# Fitting a minibinder to a pyridoxamine 5'-phosphate oxidase family protein

A histidine at the end of a strand, just ahead of a proline-glycine-lysine loop, marks one edge of this site on a bacterial pyridoxamine 5'-phosphate oxidase family protein. The binder has 68 residues, forming two helices joined by a loop.

Target sequence: MRGLIENKRVELPKEEALQLLQAGKVAHVATVDEDGYPYVIPFVYIHDGGKKLYLHIGNIRESHFWSNIKSNPKVSIEVSEMGDLHPGKKYACQSALVYTSVVLFGQVKHITDDSMKEWFFDRLLEKYGDPNWEFEKKGYPILPKIELFEVDIENITGKENLGMYH

Starting binder: MSERLAFRRAILLSALRFRFRRLERLIEVFFSSGPTPIDRRLILREIRKAIRKIRRTRRELARVERRM

Backbone model:
């Protein structure tokens, strides 16, 4: 319950939340199926530094993610950096985990433009790849086999717990 | 500079800004009146982790900037 949050938690300024989002490595993306069940899977992602975040999948025809967003384009996305668990002094329930996290809400749309897919793959190699890797300049034969999605970020919040317990 | 290196540089700068701010907040908590001696040792461990991550990020940033 939000009303039980202790003074040791810090809501991050939006600027700091965006910095974690841009620098983070794994996003956990939540969608909702037709029956109302949440579905959460990890993604690599590209954040443009502003209001857009990009995801991709392969094998679209059997994707649970793709089915969910066709019926409901609303998503929630979490990125976090975790530290150590700090034990409570008397009870285990007083223990605190050091973390910083970002949660965003937005809506997904499918991107079919091949130049955007090429842009995305270039950014993906920059973010997750090794700068020493060398590829042929026509190196994106995978593009017809992937589907690109754009998330329009409607709301972003960041939170931090530094593990101090009273 | 190439667009590939520019984006990587932007990511590394964002990571560095985030990690310095986290380090600052950890230092503030360490010197505050709230932590016990046991808590201070654990916070110090987190400070050391933050410093190591800053050093790693700075080294990678320097490599990117030399190639630009």
């Amino acid at each position: 319950m939000r009303g039980l949050i202790e003074n040791k938690r810090v809501e991050l300024p939006k600027e700091e939340a965006l910095q974690l989002l841009q620098a983070g490595k794994v996003a956990h993306v939540a969608t909702v199926d037709e029956d109302g069940y949440p579905y959460v899977i990890p993604f690599v992602y590209i954040h443009d530094g502003g209001k857009k975040l990009y995801l991709h999948i392969g094998n679209i025809r059997e994707s649970h993610f793709w089915s969910n967003i066709k019926s409901n384009p609303k998503v929630s996305i979490e990125v976090s950096e975790m530290g150590d668990l700090h034990p409570g002094k008397k009870y285990a329930c007083q223990s605190a985990l050091v973390y910083t996290s970002v949660v965003l809400f937005g809506q997904v749309k499918h991107i079919t433009d091949d130049s955007m897919k090429e842009w995305f793959f270039d950014r993906l190699l920059e973010k997750y790849g090794d700068p020493n890797w060398e590829f042929e300049k026509k190196g994106y034969p995978i593009l017809p086999k992937i589907e690109l999605f754009e998330v329009d970020i409607e709301n972003i919040t960041g939170k931090e717990n530094l593990g101090m317990y009273h | 500079m190439s667009e590939r290196l520019a984006f990587r540089r932007a990511i590394l700068l964002s990571a560095l800004r985030f990690r310095f701010r986290r380090l600052e907040r950890l230092i503030e908590v360490f010197f505050s009146s709230g932590p016990t001696p046991i808590d201070r040792r654990l916070i110090l461990r987190e400070i050391r982790k933050a410093i190591r991550k800053i050093r790693r990020t700075r080294r990678e940033l320097a490599r990117v900037e030399r190639r630009m």

Every structure and every change in binding described here is computed, not measured. Each step edits the best design so far and is compared with it. Edited residues belong to the binder, and the partners they touch belong to the target.

## The first helix and its partners

Binder Ser14 hydrogen-bonds to target Gln22, Phe18 rests on Leu20 and Thr100, Lys49 pairs with Asp84, and Ile38 has no steady partner. Could you tell me whether Ser14→Ala/Phe18→Trp/Ile38→His/Lys49→Ser improves affinity?

Yes, predicted affinity improves, and these edits are kept. Ala14 fits against Gln19 and Gln22, Trp18 extends to Glu81, and His38 meets Lys89, while Ser49 gives up the salt bridge. The larger ring plausibly covers more surface, though the credit cannot be divided.

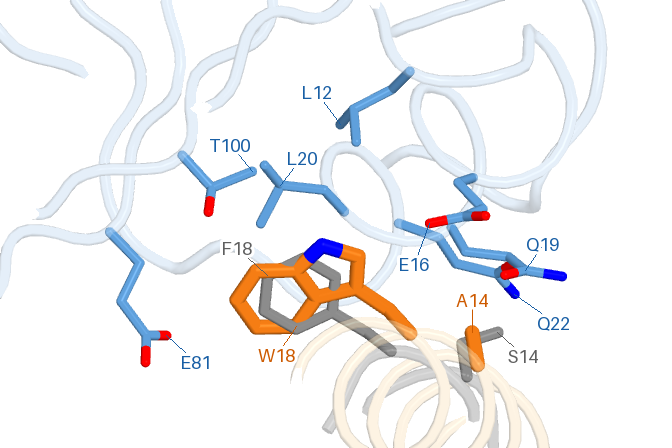
Phe18→Trp and Ser14→Ala near target Gln19, Leu20, Gln22, Glu81 and Thr100, with old side chains gray, new ones orange and target residues blue. Only one of the repeated predictions is pictured each time, with dashes for its possible hydrogen bonds; some don't hold up in repeat predictions, and the text doesn't count them.

Binder Arg25 forms salt bridges with target Glu16 and Glu160, and Leu26 lies on Leu162. Leu5 grazes Glu126, and Arg63 has no regular contact. What happens to binding with Leu5→His/Arg25→Tyr/Leu26→Phe/Arg63→Asn?

Predicted binding deteriorates sharply, and no reliable pose emerges. Tyrosine cannot offer the two glutamates a positive charge, which is one possible cause.

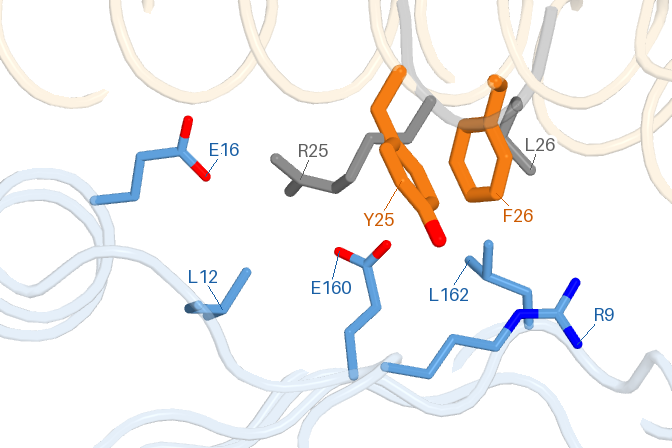
Arg25→Tyr and Leu26→Phe near target Glu16, Glu160 and Leu162.

Binder Arg8 hydrogen-bonds to the backbone of target Glu126 and Gly129 and leans on Pro131. Ala14 touches Gln19 and Gln22, Arg17 touches Gln19, and Leu26 touches Leu162. How does Arg8→Phe/Ala14→Leu/Arg17→Tyr/Leu26→Met look?

Very poor: modelled binding falls steeply and the placement becomes uncertain. Phenylalanine's ring cannot donate those hydrogen bonds, and leucine may crowd the glutamines.

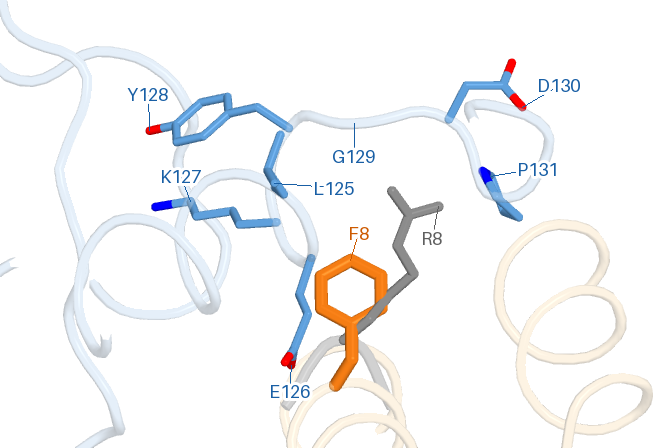
Arg8→Phe, laid onto the earlier design's pose, near target Glu126, Gly129 and Pro131.

Binder Phe7 nestles among target Ile46, Asp48, Arg123 and Glu126. Arg8 holds the nearby backbone, and Ala14 faces the glutamines. Does Phe7→Gln/Arg8→Asp/Ala14→Thr help or hurt?

It hurts badly in the prediction, leaving no trustworthy pose. Likely liabilities are the lost ring and a negative charge placed beside Glu126 and the backbone carbonyls.

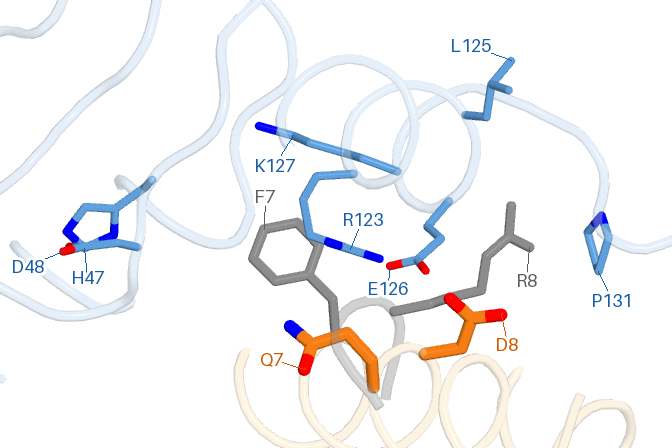
Arg8→Asp and Phe7→Gln near target Asp48, Arg123, Glu126 and Pro131.

Binder Arg4 brushes target Glu126, Arg21 pairs with Glu16, and Leu42 lies on His86. Glu46 hydrogen-bonds to His86 and touches Val98, but sits close to the like-charged Asp84. True or false: Arg4→Lys/Arg21→Ser/Leu42→Ile/Glu46→Lys would outperform the best design so far.

False: it is predicted to do far worse, with no settled pose. Lysine opposite Asp84 looks attractive on charge alone, yet this combination loses, and no single cause can be identified.

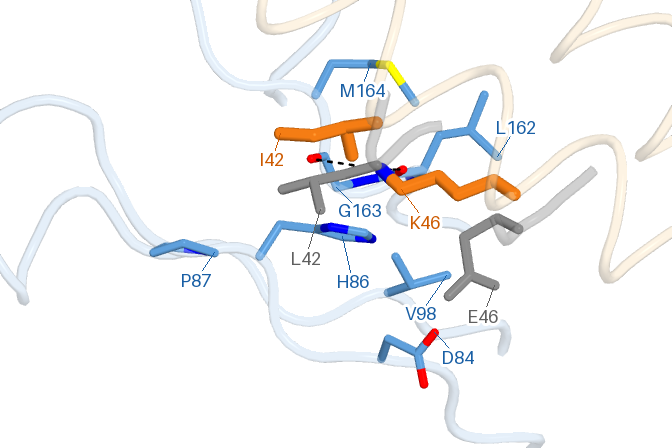
Glu46→Lys and Leu42→Ile near target Asp84, His86 and Val98.

Binder Arg19 forms a salt bridge with target Glu81, while Arg4 only skims Glu126. Would Arg4→Pro/Arg19→Lys improve affinity?

No, predicted affinity drops. Pro4 remains peripheral, Lys19 scarcely reaches Glu81, and binder Lys53 loses its own bridge to that glutamate. Binder Arg41 also comes near the like-charged target Lys89. Arginine's longer, forked tip may hold Glu81 better, although proline could also disturb the helix.

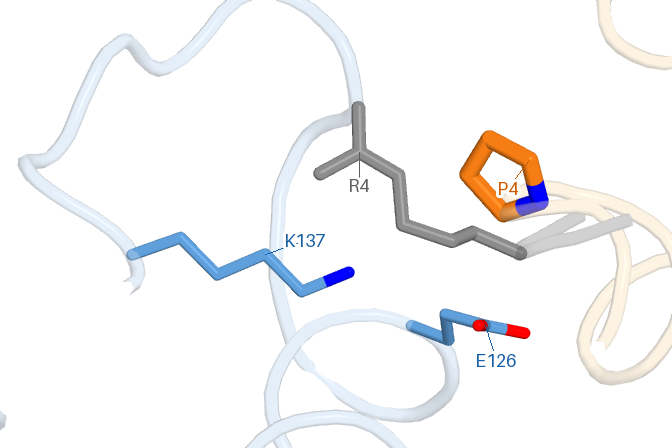
Arg4→Pro near target Glu126 and Lys137.

Binder Leu5 has only a glancing contact with target Glu126, whereas Phe7 spans Ile46, Asp48, Arg123 and Glu126. What happens to binding with Leu5→His/Phe7→Ala?

Binding is predicted to deteriorate. His5 finds Pro131 and hydrogen-bonds to Asn132, but Ala7 keeps only Glu126, and binder Ala14 leaves both glutamines. Removing the ring seems to let the helix shift, at a cost the new contacts do not repay.

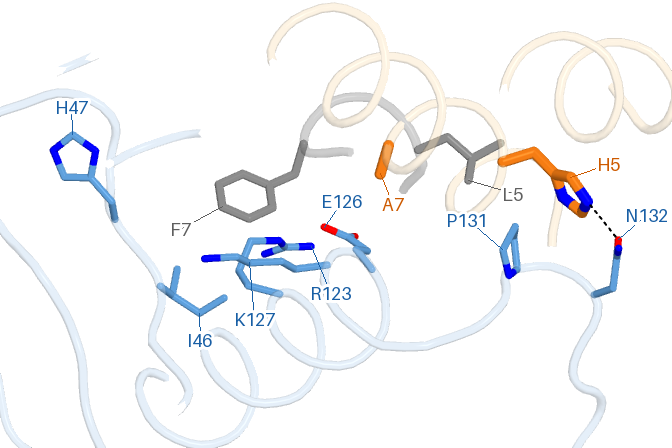
Phe7→Ala and Leu5→His near target Ile46, Arg123, Glu126, Pro131 and Asn132.

Binder Ala14 sits against target Gln19 and Gln22, and Asp39 has no steady partner. How does Ala14→Ser/Asp39→Leu look?

Poor: computed binding declines. Ser14 regains its hydrogen bond to Gln22 and Leu39 reaches Gly163 and Met164, while binder Phe7 loses Asp48. The contacts do not clearly explain the decline, though serine generally supports a helix less well than alanine.

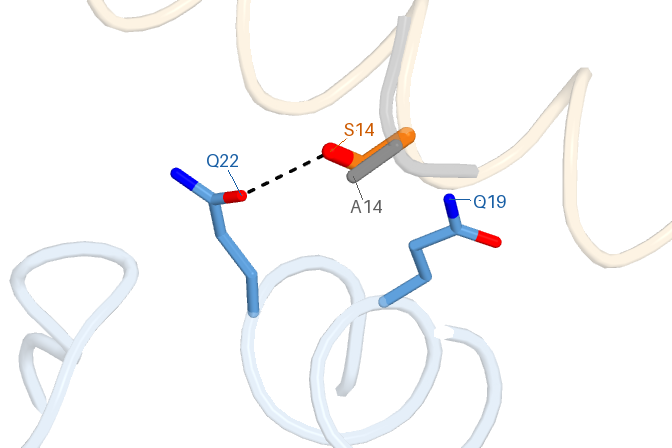
Ala14→Ser beside target Gln19 and Gln22.

## Around Glu126, Glu160 and the Asp84 strand

Binder Phe7 occupies the patch by target Ile46 and Arg123, Arg25 bridges Glu16 and Glu160, and Glu46 touches His86 and Val98. Does Phe7→Tyr/Arg25→Pro/Glu46→Ala help or hurt?

It hurts greatly, by prediction, and the binder has no dependable placement. Proline removes the charge and probably distorts the helix, so this step says little about tyrosine at position 7.

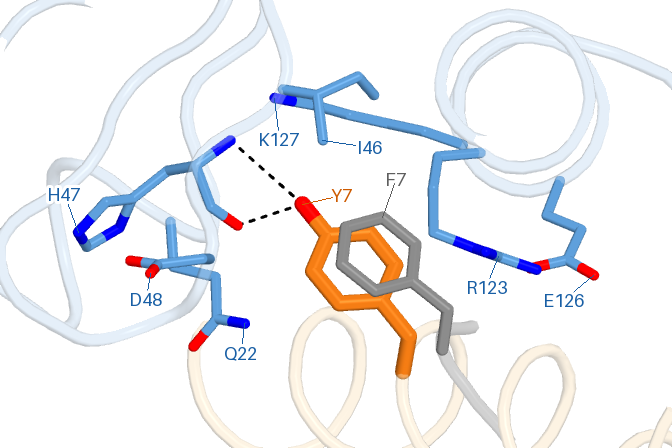
Phe7→Tyr near target Ile46, Asp48, Arg123 and Glu126.

Binder Leu5 skims target Glu126, Arg8 binds the backbone of Glu126 and Gly129, and Glu46 hydrogen-bonds to His86 beside Asp84. True or false: Leu5→Tyr/Arg8→Lys/Glu46→Ser would outperform the best design so far.

True: it is predicted to bind better, and these edits carry forward. Tyr5 lies on Pro131, while Lys8 hydrogen-bonds at Glu126 and to the backbone of Lys127. Ser46 keeps the bond to His86 without a negative charge near Asp84. Relief of that repulsion may contribute, along with the new ring contact.

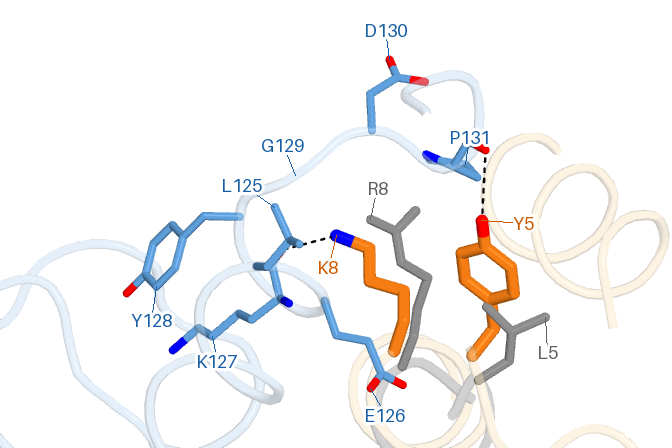
Arg8→Lys and Leu5→Tyr near target Glu126, Lys127 and Pro131.

Binder Arg19 pairs with target Glu81, and Arg22 pairs with Glu160 while hydrogen-bonding to Thr100. Does Arg19→Tyr/Arg22→Lys improve affinity?

No, predicted affinity drops severely, and the pose is unresolved. Losing the charge facing Glu81 is a reasonable suspect, but the lysine may share the blame.

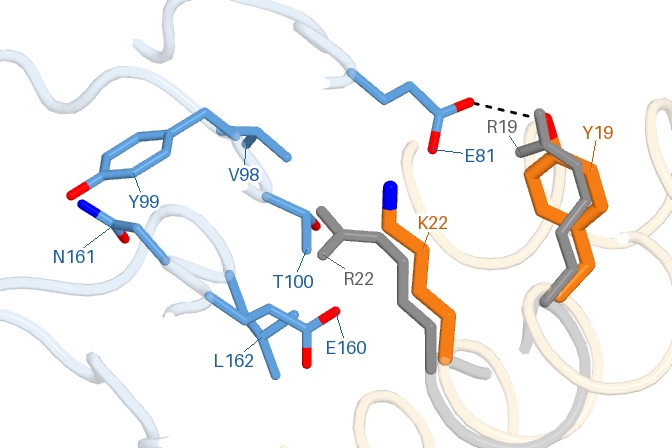
Arg22→Lys and Arg19→Tyr near target Glu81, Thr100 and Glu160.

Binder Arg17 rests on target Gln19, and Arg22 still engages Thr100 and Glu160. What happens to binding with Arg17→Gly/Arg22→His?

Predicted binding improves, and both edits stay. Gly17 hardly touches Gln19, while His22 hydrogen-bonds to Glu160. Elsewhere, binder Trp18 gains a backbone hydrogen bond with Gln19, Leu42 gains one with His86, and Ser46 bonds to Asp84. Shedding two long side chains may let the helices settle closer.

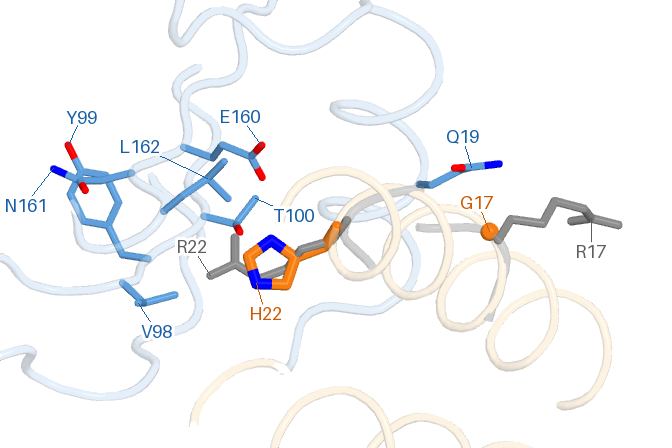
Arg22→His and Arg17→Gly near target Gln19, Thr100 and Glu160.

## The middle of the site and the His86 edge

Binder Trp18 covers target Gln19, Leu20, Glu81 and Thr100, and Leu42 covers His86 and Pro87. Ser46 bonds to Asp84 and His86, while Arg67 meets Pro131 and Asn132. How does Trp18→Tyr/Leu42→Gly/Ser46→Ile/Arg67→Ser look?

Unfavorable, with weaker modelled binding. Tyr18 hydrogen-bonds to Glu81 but loses Thr100, and Ile46 trades its hydrogen bonds for packing on His86 and Val98. Gly42 and Ser67 make only faint contact, and binder Pro35 and Asp39 leave Met164. The loss is probably spread across several positions.

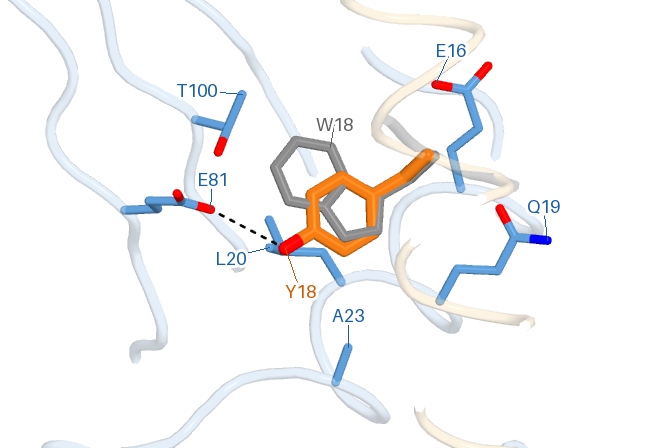
Trp18→Tyr near target Gln19, Leu20, Glu81 and Thr100.

Binder Ala14 touches target Gln19 and Gln22, Ala15 grazes Ala23, and Ser46 bonds to Asp84 and His86. Does Ala14→Gly/Ala15→Val/Ser46→Ala help or hurt?

It is predicted to hurt a great deal, and no convincing pose remains. Glycine and valine both favor helices less than alanine does, and Ala46 has no hydroxyl to offer. Either effect could matter.

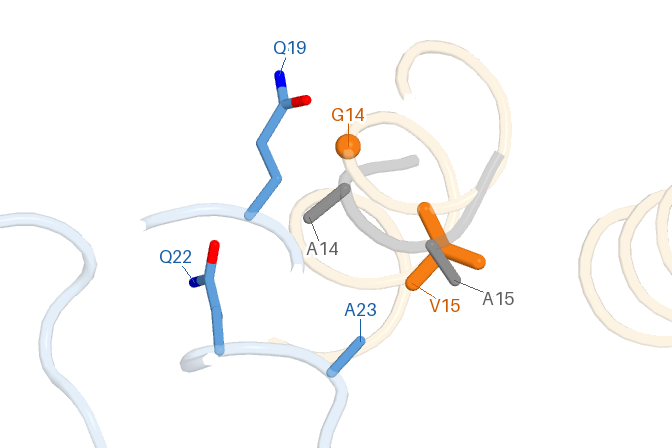
Ala14→Gly and Ala15→Val near target Gln19, Gln22 and Ala23.

Binder Ala15 lies just within reach of target Ala23, Arg19 pairs with Glu81, Ser46 bonds to Asp84 and His86, and Arg67 meets Pro131 and Asn132. True or false: Ala15→Gly/Arg19→Leu/Ser46→Glu/Arg67→Glu would outperform the best design so far.

False: it is expected to underperform. Gly15 stays marginal, and Leu19 and Glu67 have no steady partners. Glu46 packs on Gly83 and Val98 and still forms hydrogen bonds, but brings negative charge back beside Asp84. That repulsion and the lost salt bridge likely outweigh the added packing.

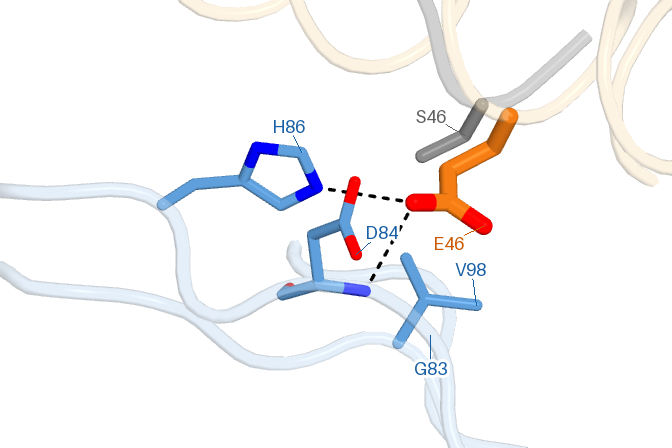
Ser46→Glu near target Gly83, Asp84, His86 and Val98.

Binder Leu26 lies on target Leu162, His38 touches Lys89 and bonds to the backbone of Pro87, and Lys53 pairs with Glu81. Can Leu26→Pro/His38→Leu/Lys53→Ser raise affinity?

No, computed affinity falls a long way, and the binder cannot be placed with confidence. Proline may bend the first helix, while the other edits remove polar links from the second.

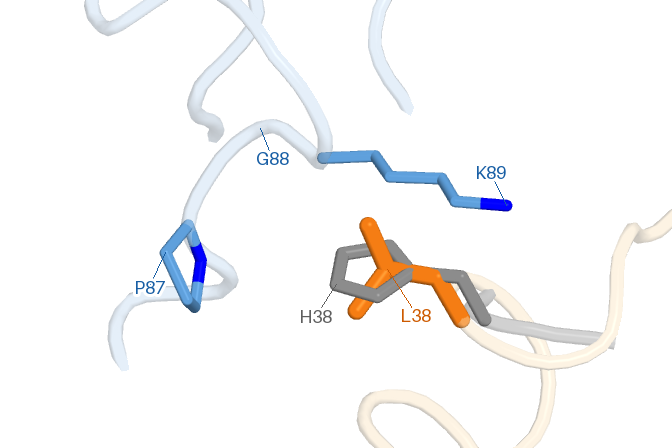
His38→Leu, laid onto the earlier design's pose, near target Pro87, Gly88 and Lys89.

Binder Arg21 leans on target Glu16. Leu42 lies on His86 and Pro87 and has a backbone hydrogen bond with His86. What happens to binding with Arg21→Gly/Leu42→Asn?

Binding is predicted to improve, and the pair is kept. Asn42 stays on His86 and adds a hydrogen bond to the backbone of Pro87. Gly21 all but leaves Glu16, which binder Trp18 now reaches. Binder His38 also gains Gly88, and Ile11 gains Ala23. An amide seems suited to this exposed backbone, though the two edits cannot be separated.

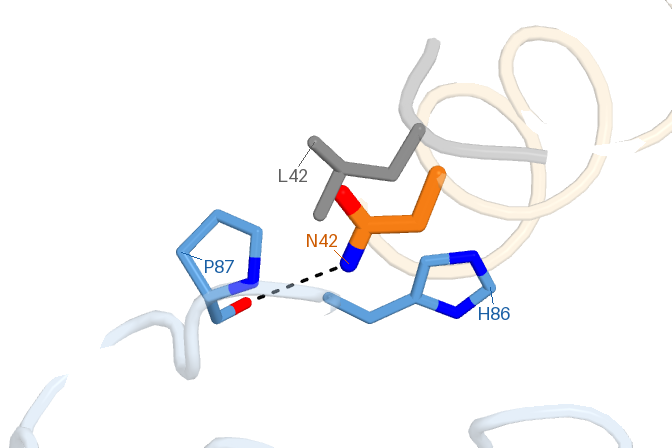
Leu42→Asn beside target His86 and Pro87.

Binder Phe7 fills the patch by target Ile46, Asp48, Arg123 and Glu126, and Val29 touches Leu162 and Met164. Ser46 bonds to Asp84 and His86, and Ser49 to Asp84. How does Phe7→Glu/Val29→Arg/Ser46→Lys/Ser49→Tyr look?

Very poor, with much weaker predicted binding and no credible pose. Charges replace two hydrophobic contacts and bulky side chains replace two serines, so several mismatches are possible.

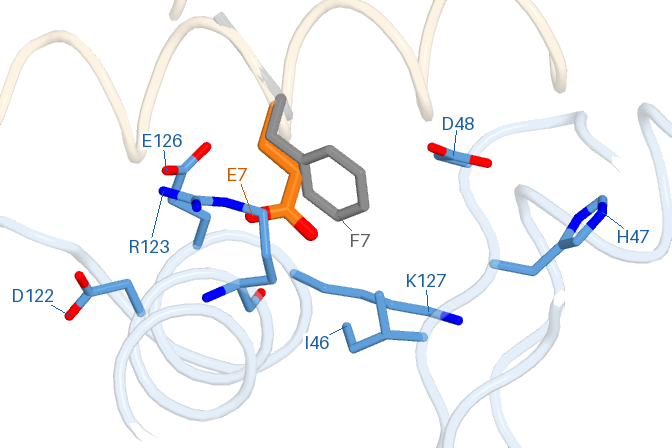
Phe7→Glu, laid onto the earlier design's pose, near target Ile46, Asp48, Arg123 and Glu126.

Binder Lys8 bonds to target Glu126 and Lys127, close to the like-charged Lys25. Trp18 spans Glu16, Gln19, Leu20, Glu81 and Thr100, Arg19 pairs with Glu81, and Pro35 touches Met164. Does Lys8→Pro/Trp18→Thr/Arg19→Lys/Pro35→Leu help or hurt?

It hurts predicted binding. Lys19 keeps the salt bridge this time and Leu35 keeps Met164, but Pro8 loses its hydrogen bonds and Thr18 retains only Gln19. The missing ring and the proline are the likelier causes.

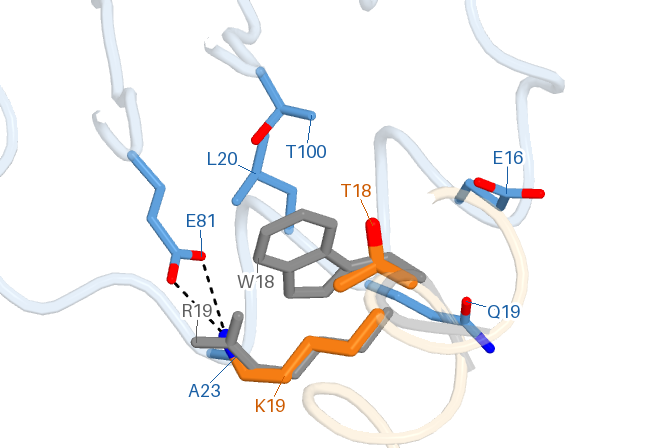
Trp18→Thr and Arg19→Lys near target Glu16, Gln19, Leu20, Glu81 and Thr100.

## What this target wants

The best design overall comes from the Arg21→Gly/Leu42→Asn step. It is predicted to bind far better than the starting binder, with a confidently modelled interface.

Final binder: MSERYAFKRAILLAALGWRFGHLERLIEVFFSSGPTPHDRRNILRSIRSAIRKIRRTRRELARVERRM

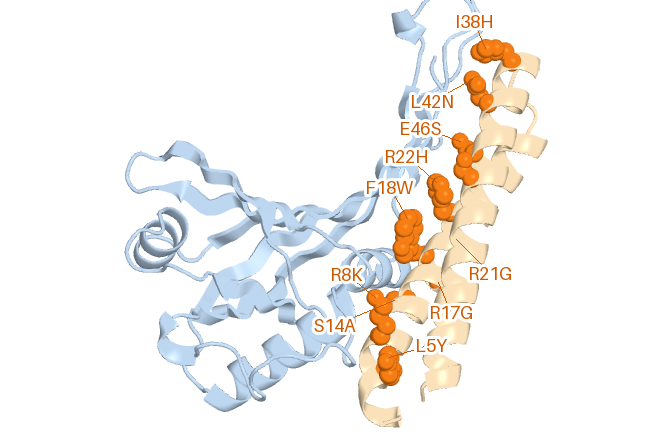
The whole final complex, with the target pale blue, the binder pale orange and side chains that differ from the start as orange spheres.

Because edits come in groups, these preferences are inferences. On the binder's first helix, the predictions favor two broad aromatic contacts: Phe7 against target Ile46 and Arg123, and Trp18 across Leu20, Glu81 and Thr100. They also favor a ring at position 5 over Pro131, a positive hydrogen-bond donor at 8 near Glu126, and alanine at 14. Binder Arg19 and Lys53 meet target Glu81, Arg25 meets Glu16 and Glu160, and His22 bonds to Glu160. Hydrophobic side chains at 26 and 29 cover Leu162 and Met164, while glycine is accommodated at 17 and 21.

On the second helix, the predictions favor compact polar side chains. Binder His38 and Asn42 bond to the backbone of target Pro87, Ser46 to Asp84 and His86, and Ser49 to Asp84.

The predictions disfavor variants that put proline inside the first helix, shrink either main aromatic contact, remove the positive charge at 19 or 25, or replace the serine at 46 with something larger or nonpolar.